# Binding a tail fiber protein along an exposed strand

An exposed protein strand poses two chemical problems at once: its backbone needs hydrogen-bond partners, and its oily side chains need shelter from water. Our target, a tail fiber protein from Roseomonas genomospecies 6, presents such a strand among loops that mix nonpolar and charged groups.

Target sequence: MHELMGMVKLFALEFAPSGWLPCDGRKLDVKTYEALFQVLGTTYGGDGKDNFALPDLRSKQPGPSARYCIFADTGGSTEWAAR

Starting minibinder, 94 residues: DEELKELFRELYEFLQEFVYENGFYRLEFKREEDERLGLYKFTIEVEFEGEDYFFEVYVPKSSSLEEQKKVLVDVLEFVEKNPWPVDFGVRRRR

Here is the predicted structure of the unmutated complex.
Amino acid sequence: MHELMGMVKLFALEFAPSGWLPCDGRKLDVKTYEALFQVLGTTYGGDGKDNFALPDLRSKQPGPSARYCIFADTGGSTEWAAR
Amino acid sequence: DEELKELFRELYEFLQEFVYENGFYRLEFKREEDERLGLYKFTIEVEFEGEDYFFEVYVPKSSSLEEQKKVLVDVLEFVEKNPWPVDFGVRRRR
């Protein structure tokens, strides 16, 4: 299975898995999360220059045991083992 | 293996009872492994108040039977309280 940038899934985890962020409406730096920004733009907020926002899906969360997370692996560098 | 199959059967029987007692119908339930994430994926389909719902939830493989039951109950109770379609992981089929 390949994770797609901006894919949203429901996880019964205390913390988001590696490469994922909780959908809690936080602002992210455009330069750091450039690929995710190309998918989301300012759809959920932010100025589109320095920052943009994730969706806030906490009100759609089934309960305290599960939360929505979005795939945002920056891939800041490709894994060196892959070369 | 046999232990894993038994745990799934107990979970399924629990869900069937919960569904029956709480006004859901036509439970479809399966467990798959997601090797990349190291998690189980539960897929659940039910009918509630004339609408079909489909959802997927990822859980740790290390979770106990009781923890898995709680997660699934939380999801089904969310459907009861919010019988409107949810775009992410729970949906109305129509």

At the outset, the binder's third strand pairs with the backbone of target Leu10 and Ala12, while its second helix lies against target Pro62. Binder Leu37 and Leu39 cover target Phe11, and binder Phe88 meets target Val8, Leu57 and Tyr68.

All structures and outcomes here are computed, not measured. Every swap is made in the binder, on the best design so far.

## Step 1. Positions 59, 60 and 90

We begin with valine 59 to methionine, proline 60 to serine and valine 90 to proline. Val59, on the third strand, touches target Ala12. In the loops, Pro60 rests on target Leu13 and Val90 has no lasting partner.

Once these swaps are made, the binder is predicted to grip the target far more tightly than the starting design does. All three are kept.

Met59 still meets target Ala12, Ser60 only grazes the target, and Pro90 stays free. Binder Tyr58 gains a hydrogen bond to target Lys9. The strand may sit better, but no single swap can take the credit.

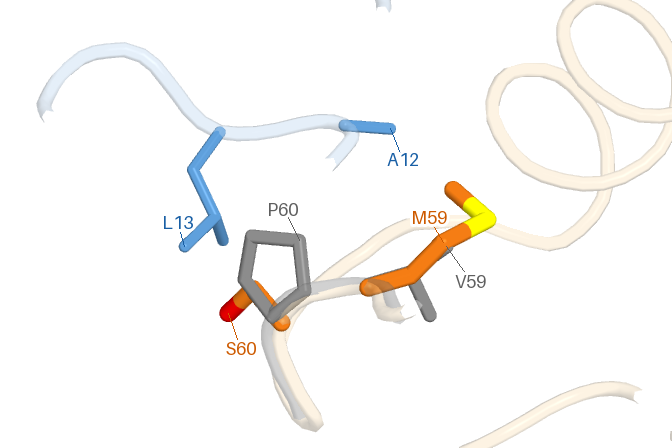
Valine 59 to methionine and proline 60 to serine near target Ala12 and Leu13, with old side chains gray, new ones orange and target residues blue. In every panel, a dashed line is a polar contact in that particular model; only those that persist from model to model count as bonds in the text.

## Step 2. Positions 58 and 71

Next come tyrosine 58 to serine and valine 71 to glutamine. Tyr58 provides the backbone pairing and lies against target Lys9 and Phe11. Val71, on the second helix, touches target Ala12.

Modelled with the target, this variant is seemingly a far weaker binder, and it is dropped.

No reliable bound arrangement emerges. Losing the aromatic ring, making a nonpolar contact polar, or both could be responsible.

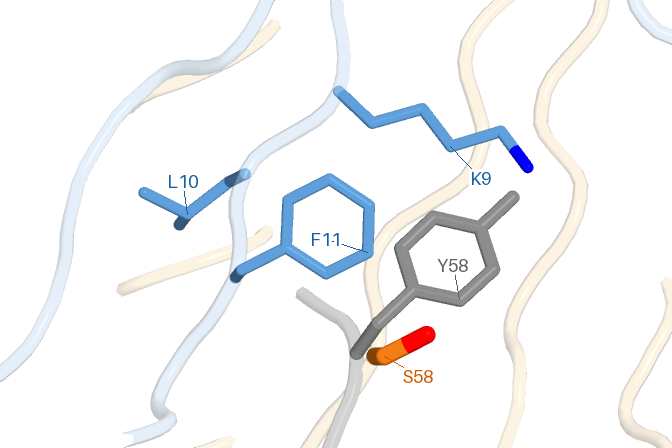
Tyrosine 58 to serine, with target Lys9, Leu10 and Phe11.

## Step 3. Positions 60 and 78

This step changes serine 60 to threonine and phenylalanine 78 to tyrosine. Ser60 skims target Ala12 and Leu13, while Phe78, on the second helix, spans target Lys60, Gln61 and Pro62.

Carrying both swaps, the binder is impaired in predicted binding, so neither is kept.

Thr60 makes the same faint contacts as serine, but Tyr78 loses target Gln61. Its added hydroxyl may fit poorly, though threonine could also contribute.

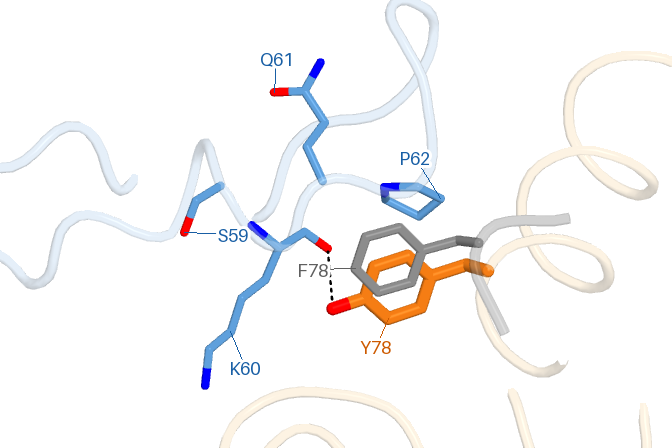
Phenylalanine 78 to tyrosine, with target Lys60, Gln61 and Pro62.

## Step 4. Positions 75 and 91

The swaps are valine 75 to isoleucine and arginine 91 to asparagine. Val75, on the second helix, rests on target Pro62, and loop residue Arg91 has no regular contact.

This variant's computed affinity is higher than that of the best design so far, which it replaces.

Ile75 stays on target Pro62, and Asn91 brushes target Tyr68. Isoleucine's extra carbon may fit the proline ring more snugly, but the two effects cannot be separated.

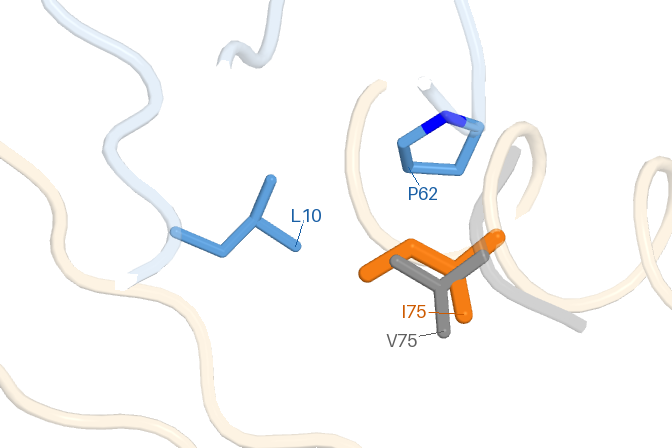
Valine 75 to isoleucine, with target Leu10 and Pro62.

## Step 5. Position 34

Consider aspartate 34 to proline. Asp34, on the first strand, holds its negative charge near that of target Glu3.

It would seem from the model that this swap leaves affinity lower. Aspartate stays.

Pro34 makes no lasting contact, and the binder shifts. Its Tyr58 reaches target Met1, but its Arg36 loses a hydrogen bond to that residue's backbone and its Leu37 leaves target Phe11. Proline may distort the strand, outweighing any relief from repulsion.

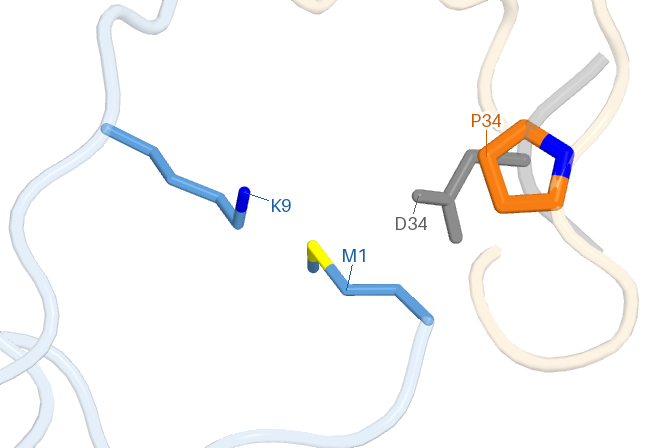
Aspartate 34 to proline, with target Met1 and Lys9.

## Step 6. Positions 37, 60 and 78

Here leucine 37 to arginine joins serine 60 to asparagine and phenylalanine 78 to tyrosine. Leu37, in a loop, covers target Phe11 and Pro17. Ser60 hardly reaches the target, and Phe78 lies along target Lys60 through Pro62.

With these swaps, the binder is now expected to bind far less readily. None is retained.

Arg37 touches target Met1 and forms a salt bridge with target Glu3, but it misses target Phe11, as binder Leu39 now does. Asn60 grazes target Leu13, and Tyr78 again loses target Gln61. Reduced packing plausibly explains the decline.

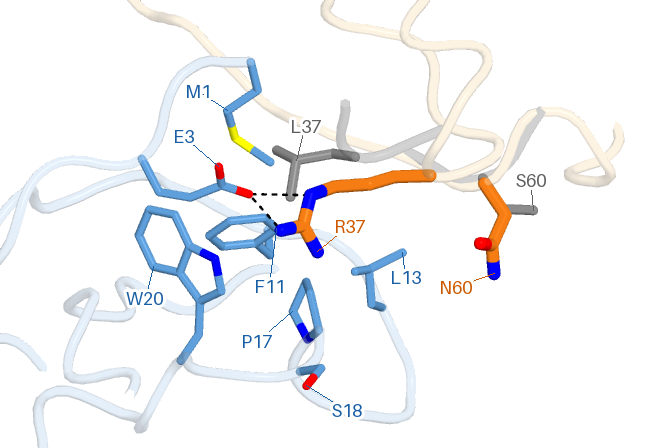
Leucine 37 to arginine and serine 60 to asparagine, with target Glu3, Phe11, Leu13 and Pro17.

## Step 7. Positions 78 and 87

Now take phenylalanine 78 to glutamate and aspartate 87 to glutamate. Phe78 covers target Lys60 through Pro62, whereas loop residue Asp87 has no settled partner.

Once the pair is introduced, the modelled binder grips more loosely than the best design so far, and it is set aside.

Glu78 retains only target Pro62, and Glu87 skims target Leu57. A flexible acid probably replaces a broad ring poorly, although that swap is not tested alone.

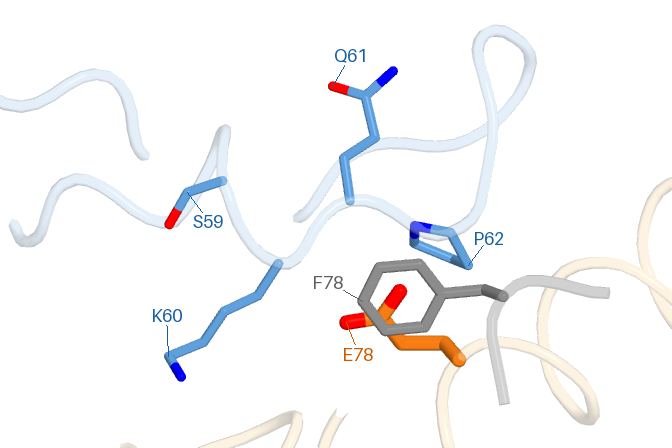
Phenylalanine 78 to glutamate, with target Lys60, Gln61 and Pro62.

## Step 8. Position 37

Leucine 37 to arginine now appears alone, replacing the side chain on target Phe11 and Pro17.

In the modelled complex, the variant is seemingly a weaker binder. Leucine remains.

Arg37 forms a salt bridge with target Glu3, and binder Glu56 forms one with target Lys9, yet binder positions 37 and 39 both lose target Phe11. Charge pairs compete with water and apparently cannot repay the loss of this nonpolar contact.

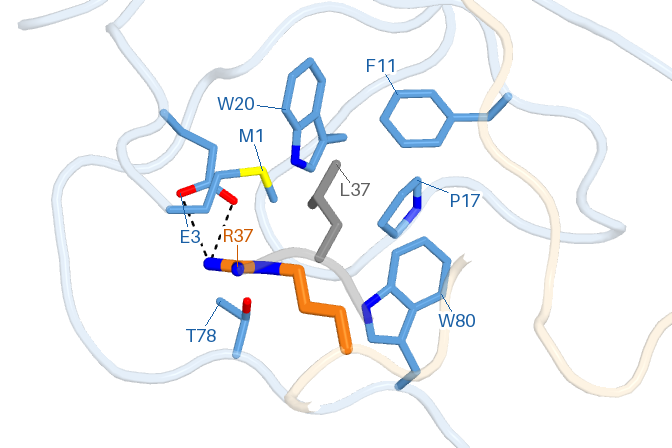
Leucine 37 to arginine, with target Glu3, Phe11 and Pro17.

## Step 9. Position 56

The swap is glutamate 56 to methionine. Glu56, on the third strand, lightly touches target Leu10.

Carrying methionine, the binder is essentially unchanged in predicted binding, and glutamate is retained.

Met56 touches target Leu10 just as lightly, so it probably buries little extra surface.

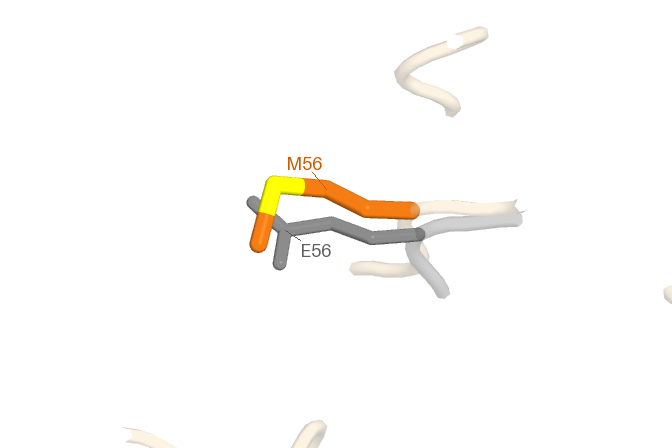
Glutamate 56 to methionine, with no target residue near enough to draw.

## Step 10. Position 36

We turn to arginine 36 to asparagine. This loop arginine lies against target Met1 and Glu3 and hydrogen-bonds to the Met1 backbone.

The variant's predicted affinity is higher, making it the best design so far.

Asn36 hydrogen-bonds to target Glu3, and binder Phe88 regains contact with target Val8. The shorter, neutral amide may let the binder settle more comfortably.

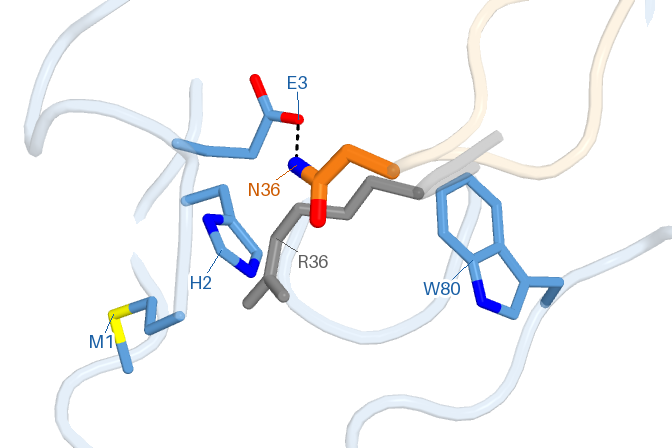
Arginine 36 to asparagine, with target Met1, His2, Glu3 and Trp80.

## Step 11. Positions 37, 57 and 58

This step combines leucine 37 to phenylalanine, valine 57 to phenylalanine and tyrosine 58 to isoleucine. Leu37 now sits among target Phe11, Trp20 and Trp80. On the pairing strand, Val57 meets target Leu10, and Tyr58 meets target Lys9 and Phe11.

These swaps would seem to leave computed affinity far lower, and all are discarded.

The model cannot place the binder with confidence. The new rings may crowd the interface, and removing Tyr58 may hurt, as suspected in step 2.

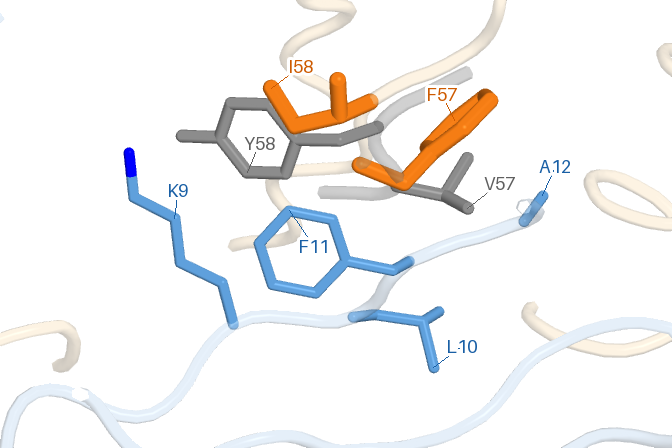
Tyrosine 58 to isoleucine and valine 57 to phenylalanine, with target Lys9 through Ala12.

## Step 12. Positions 34, 59 and 62

The swaps are aspartate 34 to glutamine, methionine 59 to isoleucine and serine 62 to tryptophan. Asp34 is near target Glu3, Met59 touches target Ala12, and loop residue Ser62 lacks a stable contact.

So altered, the binder is predicted to bind far less readily and is not kept.

Ile59 holds target Ala12, while Gln34 and Trp62 find no lasting partner. The binder shifts, separating its Asn36, Leu37 and Phe88 from target Glu3, Phe11 and Val8, respectively. These losses probably matter, but their cause is unresolved.

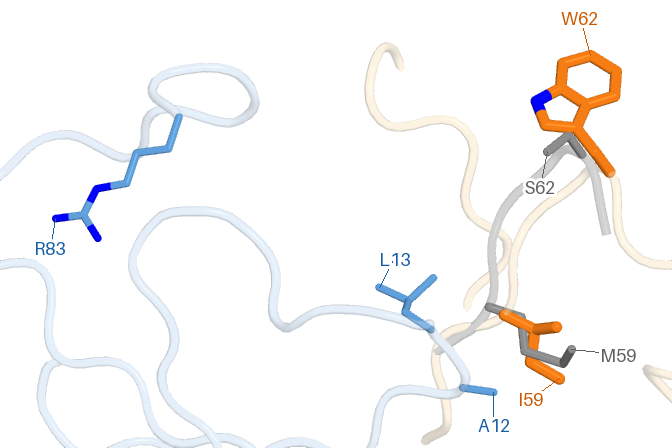
Methionine 59 to isoleucine and serine 62 to tryptophan, with target Ala12, Leu13 and Arg83.

## Step 13. Positions 37 and 56

Leucine 37 to tyrosine comes with glutamate 56 to leucine. Leu37 contacts target Phe11, Trp20 and Trp80, and Glu56 grazes target Leu10.

Once both are made, the binder is expected to grip far more loosely. Neither carries forward.

Tyr37 touches target Glu3 and Pro17 and hydrogen-bonds to target Trp20, but gives up Phe11 and Trp80. Leu56 remains peripheral, so suspicion falls on the tyrosine, without proof.

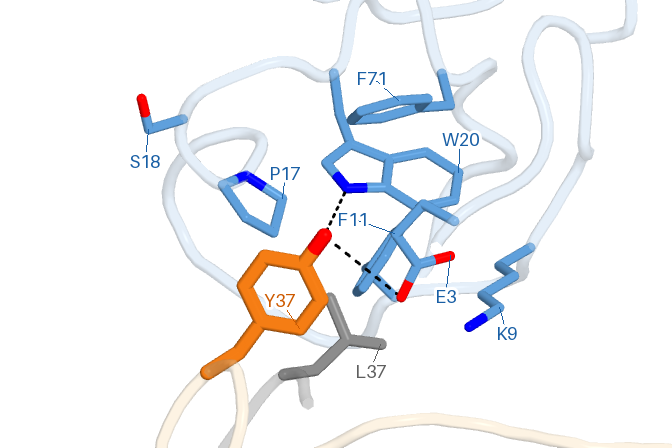
Leucine 37 to tyrosine, with target Glu3, Phe11, Pro17 and Trp20.

## Step 14. Position 93

Next is arginine 93 to isoleucine. Arg93, in the binder's tail, has no persistent target contact.

Modelled in the complex, the variant seems about equally good as a binder. Arginine stays.

Ile93 nestles against target Val8, Tyr44 and Ile70. The contacts do not explain why this brings no clear gain.

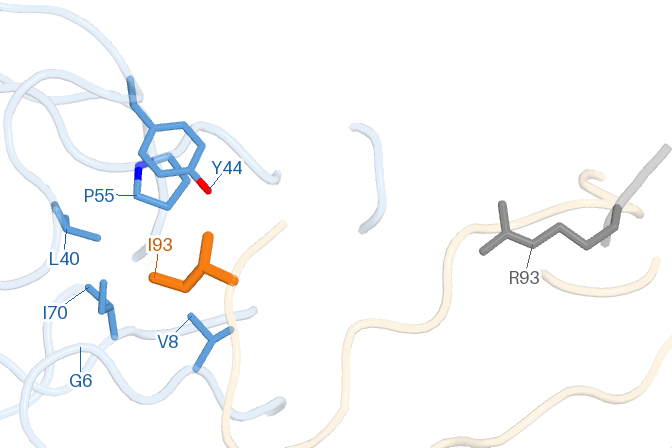
Arginine 93 to isoleucine, with the old binder overlaid on the new pose near target Val8, Tyr44 and Ile70.

## Step 15. Position 32

Glutamate 32 to aspartate shortens a first-strand side chain that has no steady partner on the target.

With aspartate, the binder is about unchanged in computed binding, and the swap is not adopted.

Asp32 also stays clear of the target. Keeping the same charge outside the interface presumably disturbs little.

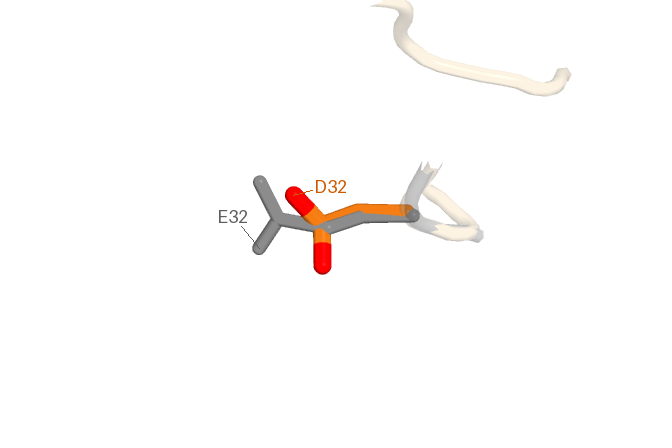
Glutamate 32 to aspartate, with no target residue close enough to show.

## Step 16. Positions 34, 37 and 74

Here we have aspartate 34 to leucine, leucine 37 to aspartate and aspartate 74 to glutamate. Asp34 neighbors target Glu3, Leu37 meets the target's aromatic cluster, and Asp74, on the second helix, touches target Gly63.

This variant's predicted affinity is lower than that of the best design so far, so it is dropped.

Leu34 grazes target Met1, Asp37 hydrogen-bonds to that residue's backbone, and Glu74 adds packing with target Pro64 and hydrogen bonds to target Ser65. However, binder positions 37 and 39 lose target Phe11, and binder Asn36 and Phe88 lose target Glu3 and Val8, respectively. The new contacts apparently do not compensate.

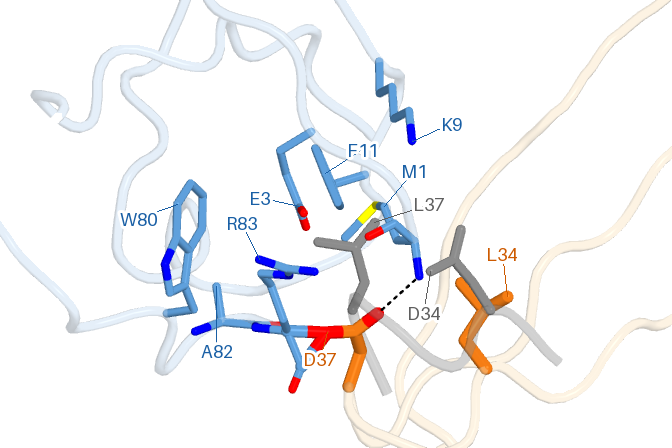
Leucine 37 to aspartate and aspartate 34 to leucine, with target Met1, Glu3, Phe11 and Trp80.

## What this target wants

The best design overall emerges at step 10 and carries the swaps of steps 1, 4 and 10. It is predicted to bind far better than the starting design, with a confidently modelled interface.

Final sequence: DEELKELFRELYEFLQEFVYENGFYRLEFKREEDENLGLYKFTIEVEFEGEDYFFEVYMSKSSSLEEQKKVLVDILEFVEKNPWPVDFGPNRRR

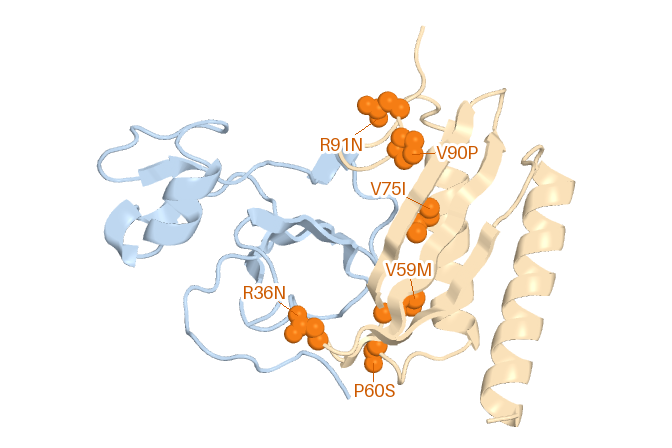
The final complex, with the target pale blue, the binder pale orange and side chains that differ from the start as orange spheres.

The predictions favor a paired strand surrounded by closely fitted nonpolar side chains. On the binder, that means tyrosine at 58 and leucines at 37 and 39 around target Phe11, with isoleucine at 75 and phenylalanine at 78 against target Pro62. Binder Val57, Met59, Val71 and Phe88 complete the packing, and asparagine is preferred to arginine at 36, beside target Glu3. Single swaps support Asn36 and Leu37. The other choices rest on combined swaps or on contacts alone.

The predictions disfavor proline at binder position 34, along with variants that replace Tyr58 or Phe78 or put a charged or aromatic residue at 37. Above all, they favor keeping target Phe11 covered over gaining salt bridges or hydrogen bonds at its expense.